Designing a minibinder for an acidic site on a carrier domain

How do you grip a patch of greasy side chains set among negative charges? That is the problem posed by this site on a carrier domain-containing protein from Anaerolineae. A binder has to cover the nonpolar surface while accommodating aspartates, glutamates and serines that would otherwise face water.

The target sequence is: MDGKKLRCLRNARRCLANRKGSSIKKKDIKMDKKTIIEKLEKRIVSDILKEPGRTIAFDEALISSGLIDSFSMVDIALIVEDLFDVQIDDAELSADTFDTLDQLADLIQQRL

The starting design, a 72-residue minibinder, is: PRWERLFNPRLSKEERRRIFFEILREYAPEFERRFDRAAPGVSPEERARIYREIEREWYAFRAEVRAAAEAA

The predicted pose of the binder on its target:
């Protein structure tokens, strides 16, 4: 039974049929801003808002509207670090630095 | 408890920064709970005043933790 999995690794024809598109992600192809926004939205609504079916428009005010309060801003920094390996200082966690997913994604893209 | 980890002299700069944010995340619910207890049943103007007061205390707390992290 288990020998069937080992032969799959040796049988390149079958392993090639199961390949994922991981090799298409190259240094010259920046992560799409739309993809960054989608990942941020998903984590923010689930982890911060606790409303996993909710959506956030890319230009919807996050901080000034009260959607994300000042106490939860720390979670945003941790989420961004976990998803993108990008660091946001505590001094930057304010509406002056970003107030929408669009602006946050721009900041992240600059630091990739 | 978690503050004691911040004073470990062997922490790298990156580890200290991560622990700093983890401490803030640990204490944020106390500030949110204070607001949640005070905000219901008051006018929108009073609600905003209460939020700003608690928010100022939150930022003072963040500055205190930051100073402790830099002193270590």
């Amino acid at each position: 039974m288990d020998g069937k999995k080992l032969r799959c690794l040796r049988n390149a024809r079958r392993c090639l049929a199961n390949r994922k598109g991981s090799s298409i992600k190259k240094k010259d192809i920046k992560m799409d801003k739309k993809t960054i926004i989608e990942k941020l939205e998903k984590r923010i609504v689930s982890d911060i808002l606790k409303e996993p079916g909710r959506t956030i428009a890319f230009d919807e005010a996050l901080i000034s509207s009260g959607l994300i309060d000042s106490f939860s801003m720390v979670d945003i920094a941790l989420i961004v670090e976990d998803l993108f390996d990008v660091q946001i200082d505590d001094a930057e966690l304010s509406a002056d630095t970003f107030d929408t997913l669009d602006q946050l994604a721009d900041l992240i893209q600059q630091r990739l | 408890p978690r503050w004691e980890r911040l004073f470990n002299p062997r922490l790298s700069k990156e580890e200290r920064r991560r622990i700093f944010f983890e401490i803030l995340r640990e204490y944020a619910p106390e500030f949110e709970r204070r607001f949640d207890r005070a905000a219901p049943g008051v006018s929108p103007e009073e609600r905003a005043r209460i939020y700003r007061e608690i928010e100022r205390e939150w930022y003072a707390f963040r500055a205190e933790v930051r100073a402790a992290a830099e002193a270590a």

The binder's second and third helices lie against the target's Phe71, Val74 and Leu78, and also meet its Ser70 and its acidic Asp69, Glu81 and Asp90. Below, residues belong to the binder unless assigned to the target, and each trial is made on, and compared with, the best version so far, called the working design. All structures and effects described here are computed predictions that no experiment has verified.

1. Pro29, in the second helix, has no lasting contact with the target. Does Pro29→Gly enhance predicted binding? Yes, it does, and the swap enters the working design. Glycine makes no lasting contact either, but Leu24 now meets the target's Asp90 and Arg66 its Ala91, while Arg18 lets go of the target's Leu78, Glu81 and Asp82. Removing a rigid proline may let the helix settle differently.

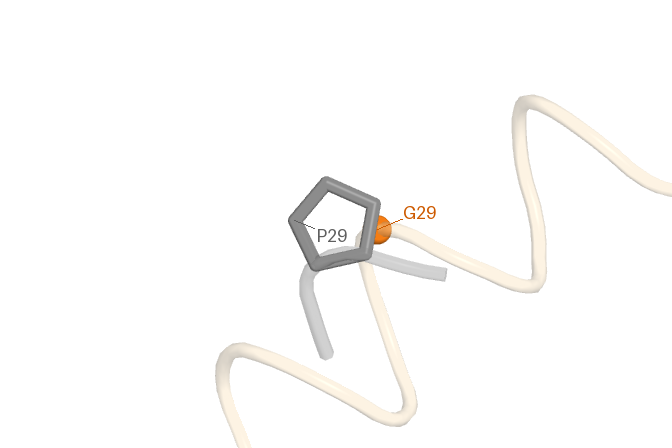
Pro29→Gly, with the old residue in gray and the new in orange; target residues, blue in the close-ups, are too distant to appear here. Only one of the repeated predictions is pictured each time, with dashes for its possible hydrogen bonds; the discussion ignores those that don't recur across predictions.

2. Arg17 forms a salt bridge with the target's Glu81, rests on its Gln87 and hydrogen-bonds to its Ile88 backbone. Ala28 grazes the target's Phe71, Ile54 leans on that ring, and Trp58 spans the target's Ser70, Phe71 and Val74. How does predicted affinity change with Arg17→Tyr, Ala28→Gln, Ile54→Asp and Trp58→Leu? It falls sharply, and the variant cannot be placed reliably on the target. A lost salt bridge and a charge beside a nonpolar ring are both plausible causes.

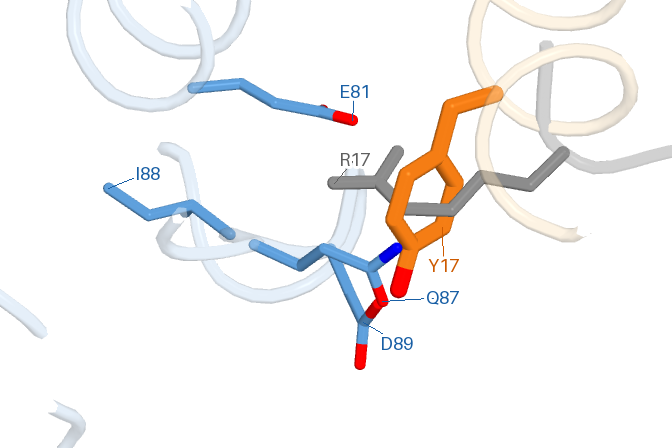
Arg17→Tyr, overlaid on the earlier pose, with the target's Glu81, Gln87, Ile88 and Asp89.

3. Phe20 lies against the target's Asp90, Glu32 near its Asp69, and Tyr59 on its Ser70, while Glu32 and Ile54 both touch the target's Phe71. Is predicted binding diminished by Phe20→Lys, Glu32→Arg, Ile54→Val and Tyr59→Phe? No, it is enhanced, and all four swaps are kept. Lys20 forms salt bridges with the target's Asp89 and Asp90, and Arg32 pairs with the target's Asp69 and hydrogen-bonds to its Ser72. Val54 and Phe59 preserve the old packing, and Tyr51 gains a hydrogen bond to the target's Ser70. Better charge matching probably helps, though no single swap can take the credit.

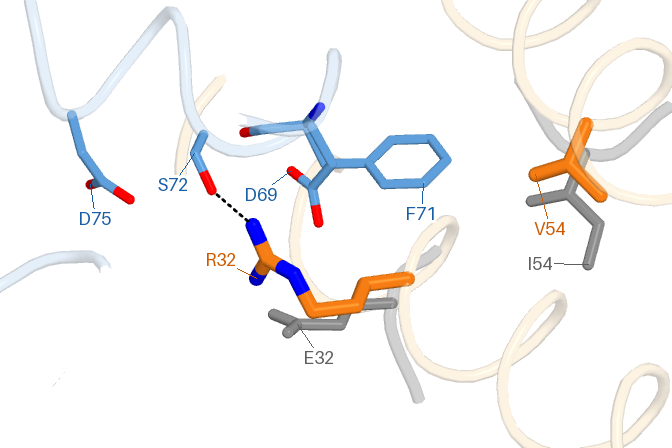
Glu32→Arg and Ile54→Val beside the target's Asp69, Phe71, Ser72 and Asp75.

4. Glu14 hydrogen-bonds to the target's Gln87, Arg17 pairs with its Glu81, Ala28 touches its Phe71, and Arg66 pairs with its Asp90. With Glu14→Asn, Arg17→Glu, Ala28→Phe and Arg66→Met, would you expect a stronger or weaker binder? Much weaker, by prediction, with no dependable bound structure. The variant gives up two arginines that face acids and puts a large ring in a small residue's place, any of which could hurt.

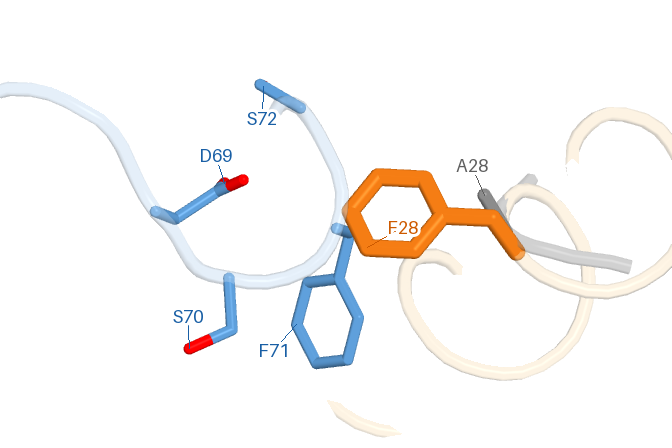
Ala28→Phe, overlaid on the earlier pose, with the target's Asp69, Ser70, Phe71 and Ser72.

5. Leu24, in the second helix, sits against the target's Val74 and Asp90. What is the expected affinity change for Leu24→Ile? A large predicted decrease. Isoleucine reaches the same partners, but Trp58 loses touch with the target's Val74. Branching next to the backbone may disturb a close fit, although the contacts hardly explain so large an effect.

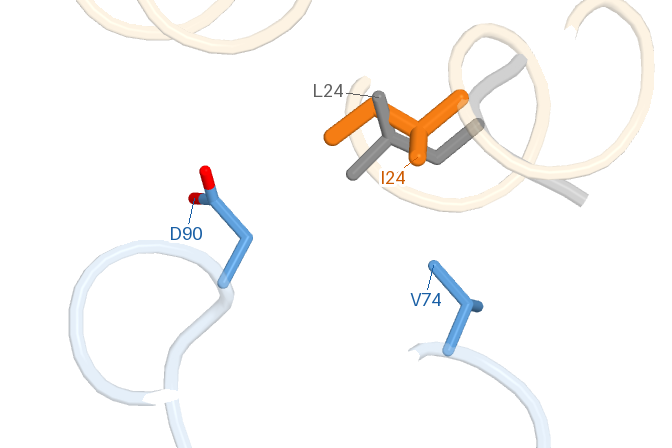
Leu24→Ile beside the target's Val74 and Asp90.

6. Val54, in the third helix, rests on the target's Phe71. Does Val54→Trp enhance modelled binding? No, it greatly reduces it. Tryptophan only grazes that ring, Arg32 loses its contact with it, and Tyr51 loses a hydrogen bond to the target's Ser70. A space that accepts valine or isoleucine is probably too small for an indole.

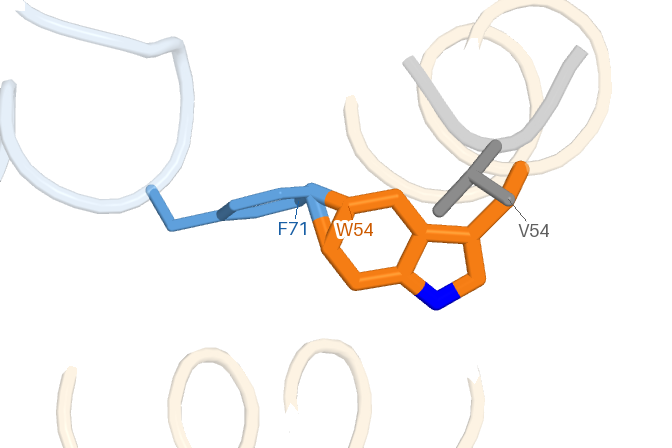
Val54→Trp beside the target's Phe71.

7. Arg17 pairs with the target's Glu81 and Leu24 covers its Val74. Glu55 and Phe59 both touch the target's Ser70, the glutamate with a hydrogen bond. What happens to predicted affinity with Arg17→Gln, Leu24→Ala, Glu55→Arg and Phe59→Trp? It falls steeply, and no trustworthy complex emerges. The swaps may weaken several parts of the interface at once, so their shares cannot be separated.

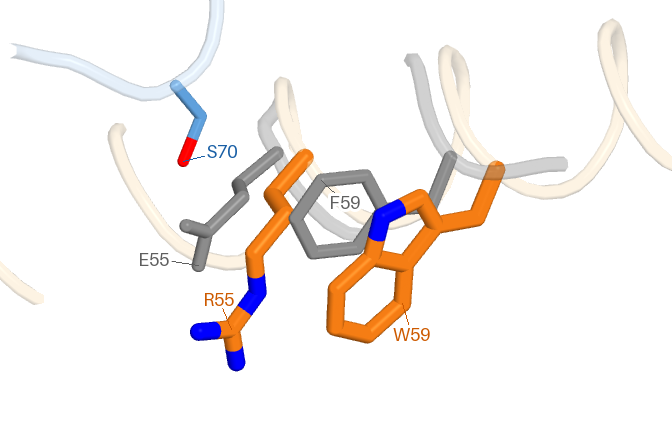
Glu55→Arg and Phe59→Trp, overlaid on the earlier pose, with the target's Ser70.

8. Arg62, in the third helix, hydrogen-bonds to the target's backbone at Asp90 and Leu93. Is predicted binding diminished by Arg62→Ile? No, it improves, and the swap joins the working design. Isoleucine only brushes those residues. Phe59 gains contact with the target's Met73, while Lys20 releases the target's Asp89 and Phe21 its Val74 and Ala77. The third helix may seat better, but this mixed exchange of contacts offers no clear explanation.

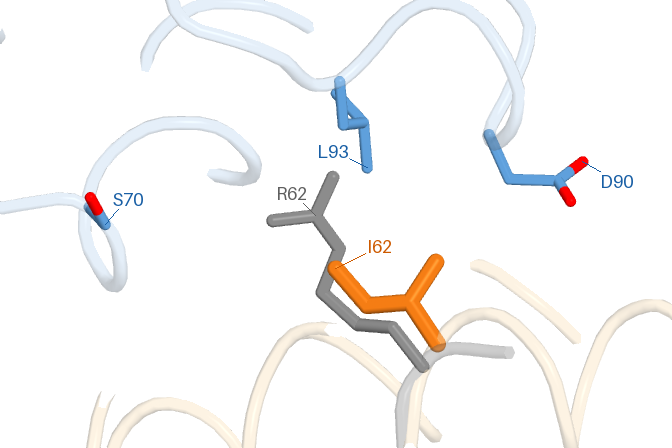
Arg62→Ile with the target's Ser70, Asp90 and Leu93.

9. Arg34, in the second helix, has no regular partner on the target. Would Arg34→Glu make a stronger or weaker binder? Weaker, in the prediction. Glutamate has no partner either, so direct contacts do not explain the loss. Longer-range repulsion from the acidic site, or a change within the binder, might.

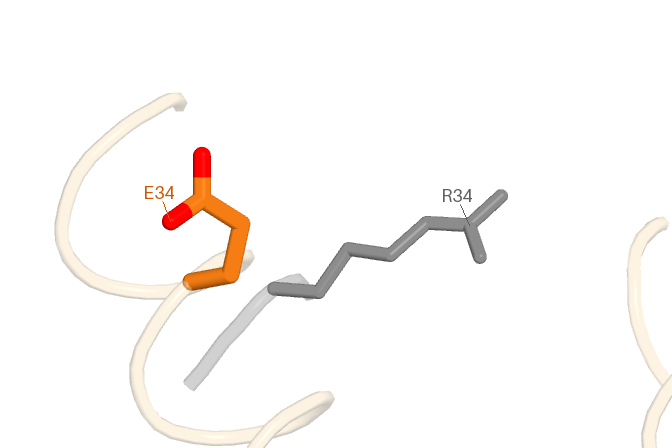
Arg34→Glu, with the old binder overlaid on the new pose and no target residue near enough to draw.

10. Arg17 holds the target's Glu81, Leu24 touches its Val74, Phe31 its Phe71, and Glu55 its Ser70. What affinity change do you expect from Arg17→Met, Leu24→Ser, Phe31→Pro and Glu55→Lys? A large computed decrease, with the binder's placement left uncertain. Likely contributors include the missing salt bridge, a polar serine facing nonpolar surface, and a proline interrupting the second helix.

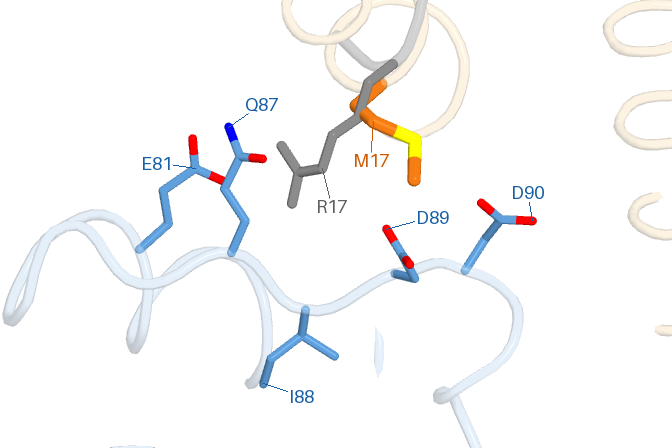
Arg17→Met, overlaid on the earlier pose, with the target's Glu81 and Gln87 through Asp90.

11. Val42 lies in a loop and makes no consistent contact with the target. Does Val42→His enhance predicted binding? No, it is essentially unaltered, and valine stays. Histidine also stays clear of the target, which probably explains the indifference.

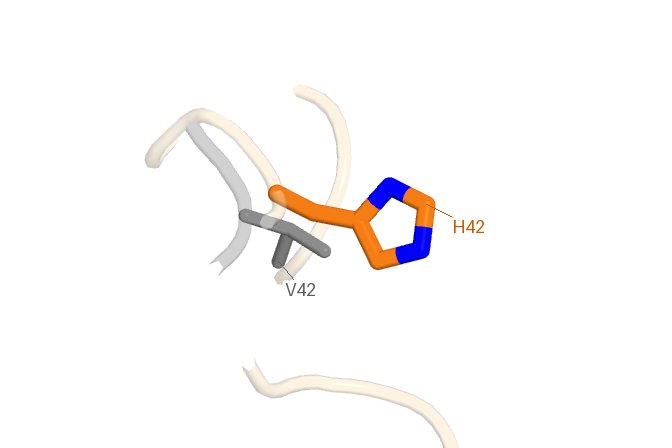
Val42→His, with no target residue near enough to draw.

12. Glu14 bonds to the target's Gln87, Phe21 lies on its Leu78 and Asp90, Arg32 pairs with its Asp69, and Glu55 bonds to its Ser70. How does predicted affinity respond to Glu14→Gln, Phe21→Val, Arg32→Leu and Glu55→Leu? It drops a long way, leaving no reliable structure to inspect. Valine may be too short to replace the ring, and leucine side chains cannot hydrogen-bond, but this trial isolates neither effect.

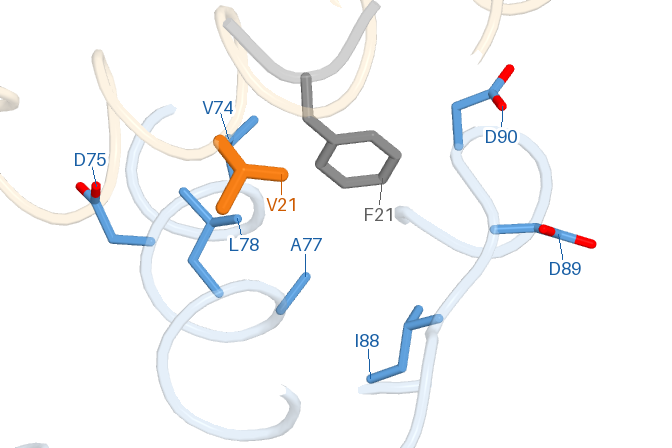
Phe21→Val, overlaid on the earlier pose, with target residues including Val74, Ala77, Leu78 and Asp90.

13. Glu45, in the third helix, has no steady contact with the target. Is modelled binding diminished by Glu45→Gly? No, it stays about the same, and the working design is unchanged. Glycine adds no contact, and this position seems to matter little to the interface.

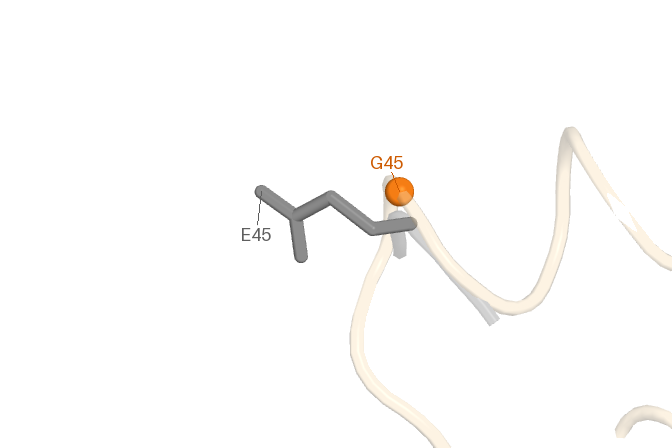
Glu45→Gly, with no target residue close enough to show.

14. Glu14 hydrogen-bonds to the target's Gln87 and sits near the like charge of its Glu81. Would you call Glu14→Arg a stronger or weaker binder? Neither; predicted binding is comparable, so glutamate stays. The binder shifts on the target, and arginine merely skims the target's Gln87 without forming a salt bridge. Any relief from repulsion may be offset by the lost hydrogen bond, or both may be minor.

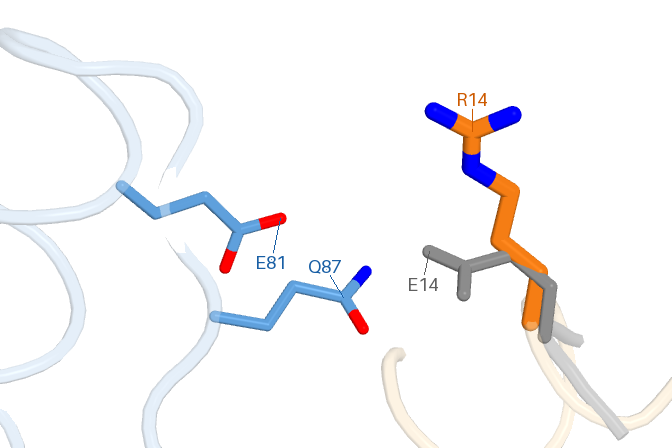
Glu14→Arg beside the target's Glu81 and Gln87.

15. Arg17 engages the target's Glu81 and Ile88, Phe21 its Leu78 and Asp90, Phe31 its Phe71, and Tyr51 its Asp69, Ser70 and Phe71. What is the expected affinity change for Arg17→Met, Phe21→Tyr, Phe31→Tyr and Tyr51→Val? A large predicted decrease. Tyr21 nestles among the target's Val74, Ala77, Leu78 and Leu93 and bonds to its Ile88 backbone, and Tyr31 keeps the ring contact. However, Met17 only rests on the target's Gln87 and Asp89, and Val51 has no steady partner. The losses at positions 17 and 51 probably outweigh the new packing.

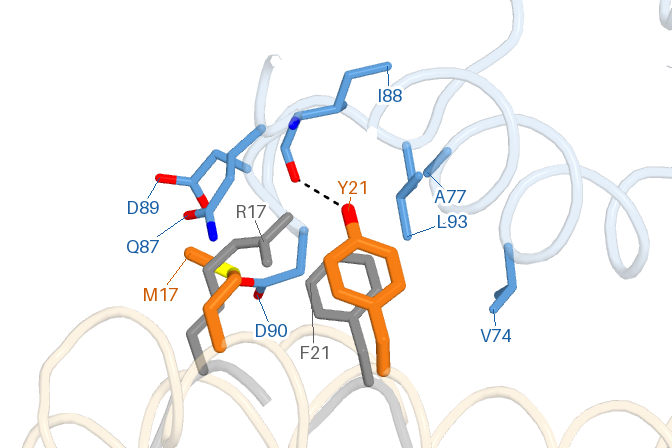
Phe21→Tyr and Arg17→Met with target residues including Val74, Ala77, Gln87, Ile88 and Leu93.

16. Arg32 pairs with the target's Asp69, bonds to its Ser72 and lies along its Phe71. Does Arg32→Leu enhance predicted binding? No, it is about the same, and arginine is retained. Leucine keeps only the ring contact, which suggests that the polar bonds here are dispensable. This swap alone is therefore unlikely to explain trial 12.

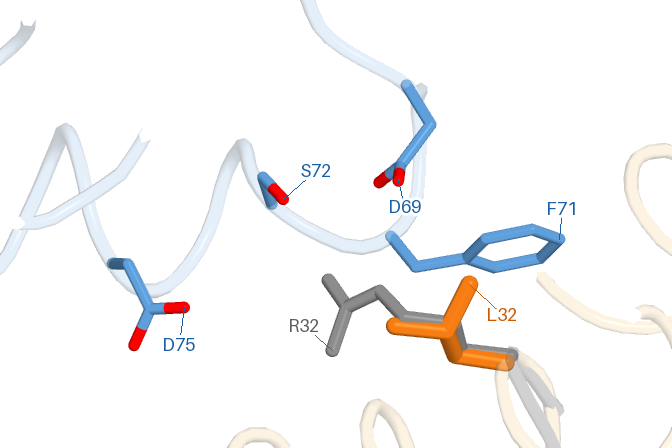
Arg32→Leu beside the target's Asp69, Phe71, Ser72 and Asp75.

17. Glu14 still bonds to the target's Gln87, close to its Glu81. What does Glu14→Ala do to predicted affinity? It holds steady, and the swap is not kept. Alanine makes no lasting contact, so, as with arginine, this position appears to contribute little overall.

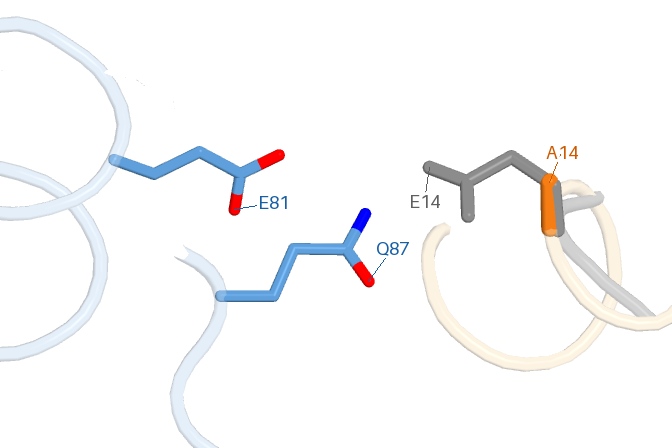
Glu14→Ala beside the target's Glu81 and Gln87.

The best design overall is the one from trial 8, carrying Phe20→Lys, Pro29→Gly, Glu32→Arg, Ile54→Val, Tyr59→Phe and Arg62→Ile. It is predicted to bind far better than the starting design, and its interface is modelled with confidence.

Its sequence is: PRWERLFNPRLSKEERRRIKFEILREYAGEFRRRFDRAAPGVSPEERARIYREVEREWFAFIAEVRAAAEAA

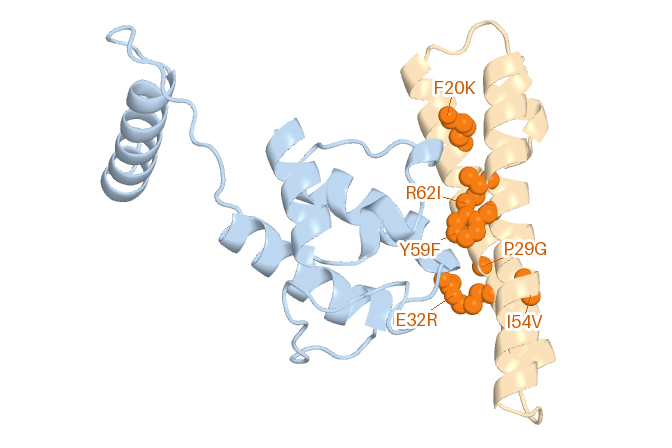
The final complex, with the target in pale blue, the binder in pale orange and the side chains that differ from the start as orange spheres.

What, then, does this target want? The predictions favor a closely fitted nonpolar surface, with Ala28, Phe31, Tyr51, Val54 and Trp58 around the target's Phe71, Leu24 on its Val74, and Phe21 on its Leu78. The clearest evidence is for leucine over isoleucine at position 24 and a compact side chain over tryptophan at 54.

Around that core, the favored design places Arg17 against the target's Glu81, Lys20 and Arg66 against its Asp90, and hydrogen bonds from Tyr51, Glu55 and Trp58 on its Ser70. Every variant that replaces Arg17 or Glu55 fares far worse, although neither is ever changed alone. Position 32 accepts arginine or leucine, both long enough to reach the target's Phe71, and positions 14, 42 and 45 tolerate the swaps tried. The predictions also favor glycine over proline at 29 and isoleucine over arginine at 62. They argue against glutamate at 34, crowding the target's Phe71, and giving up several established contacts at once.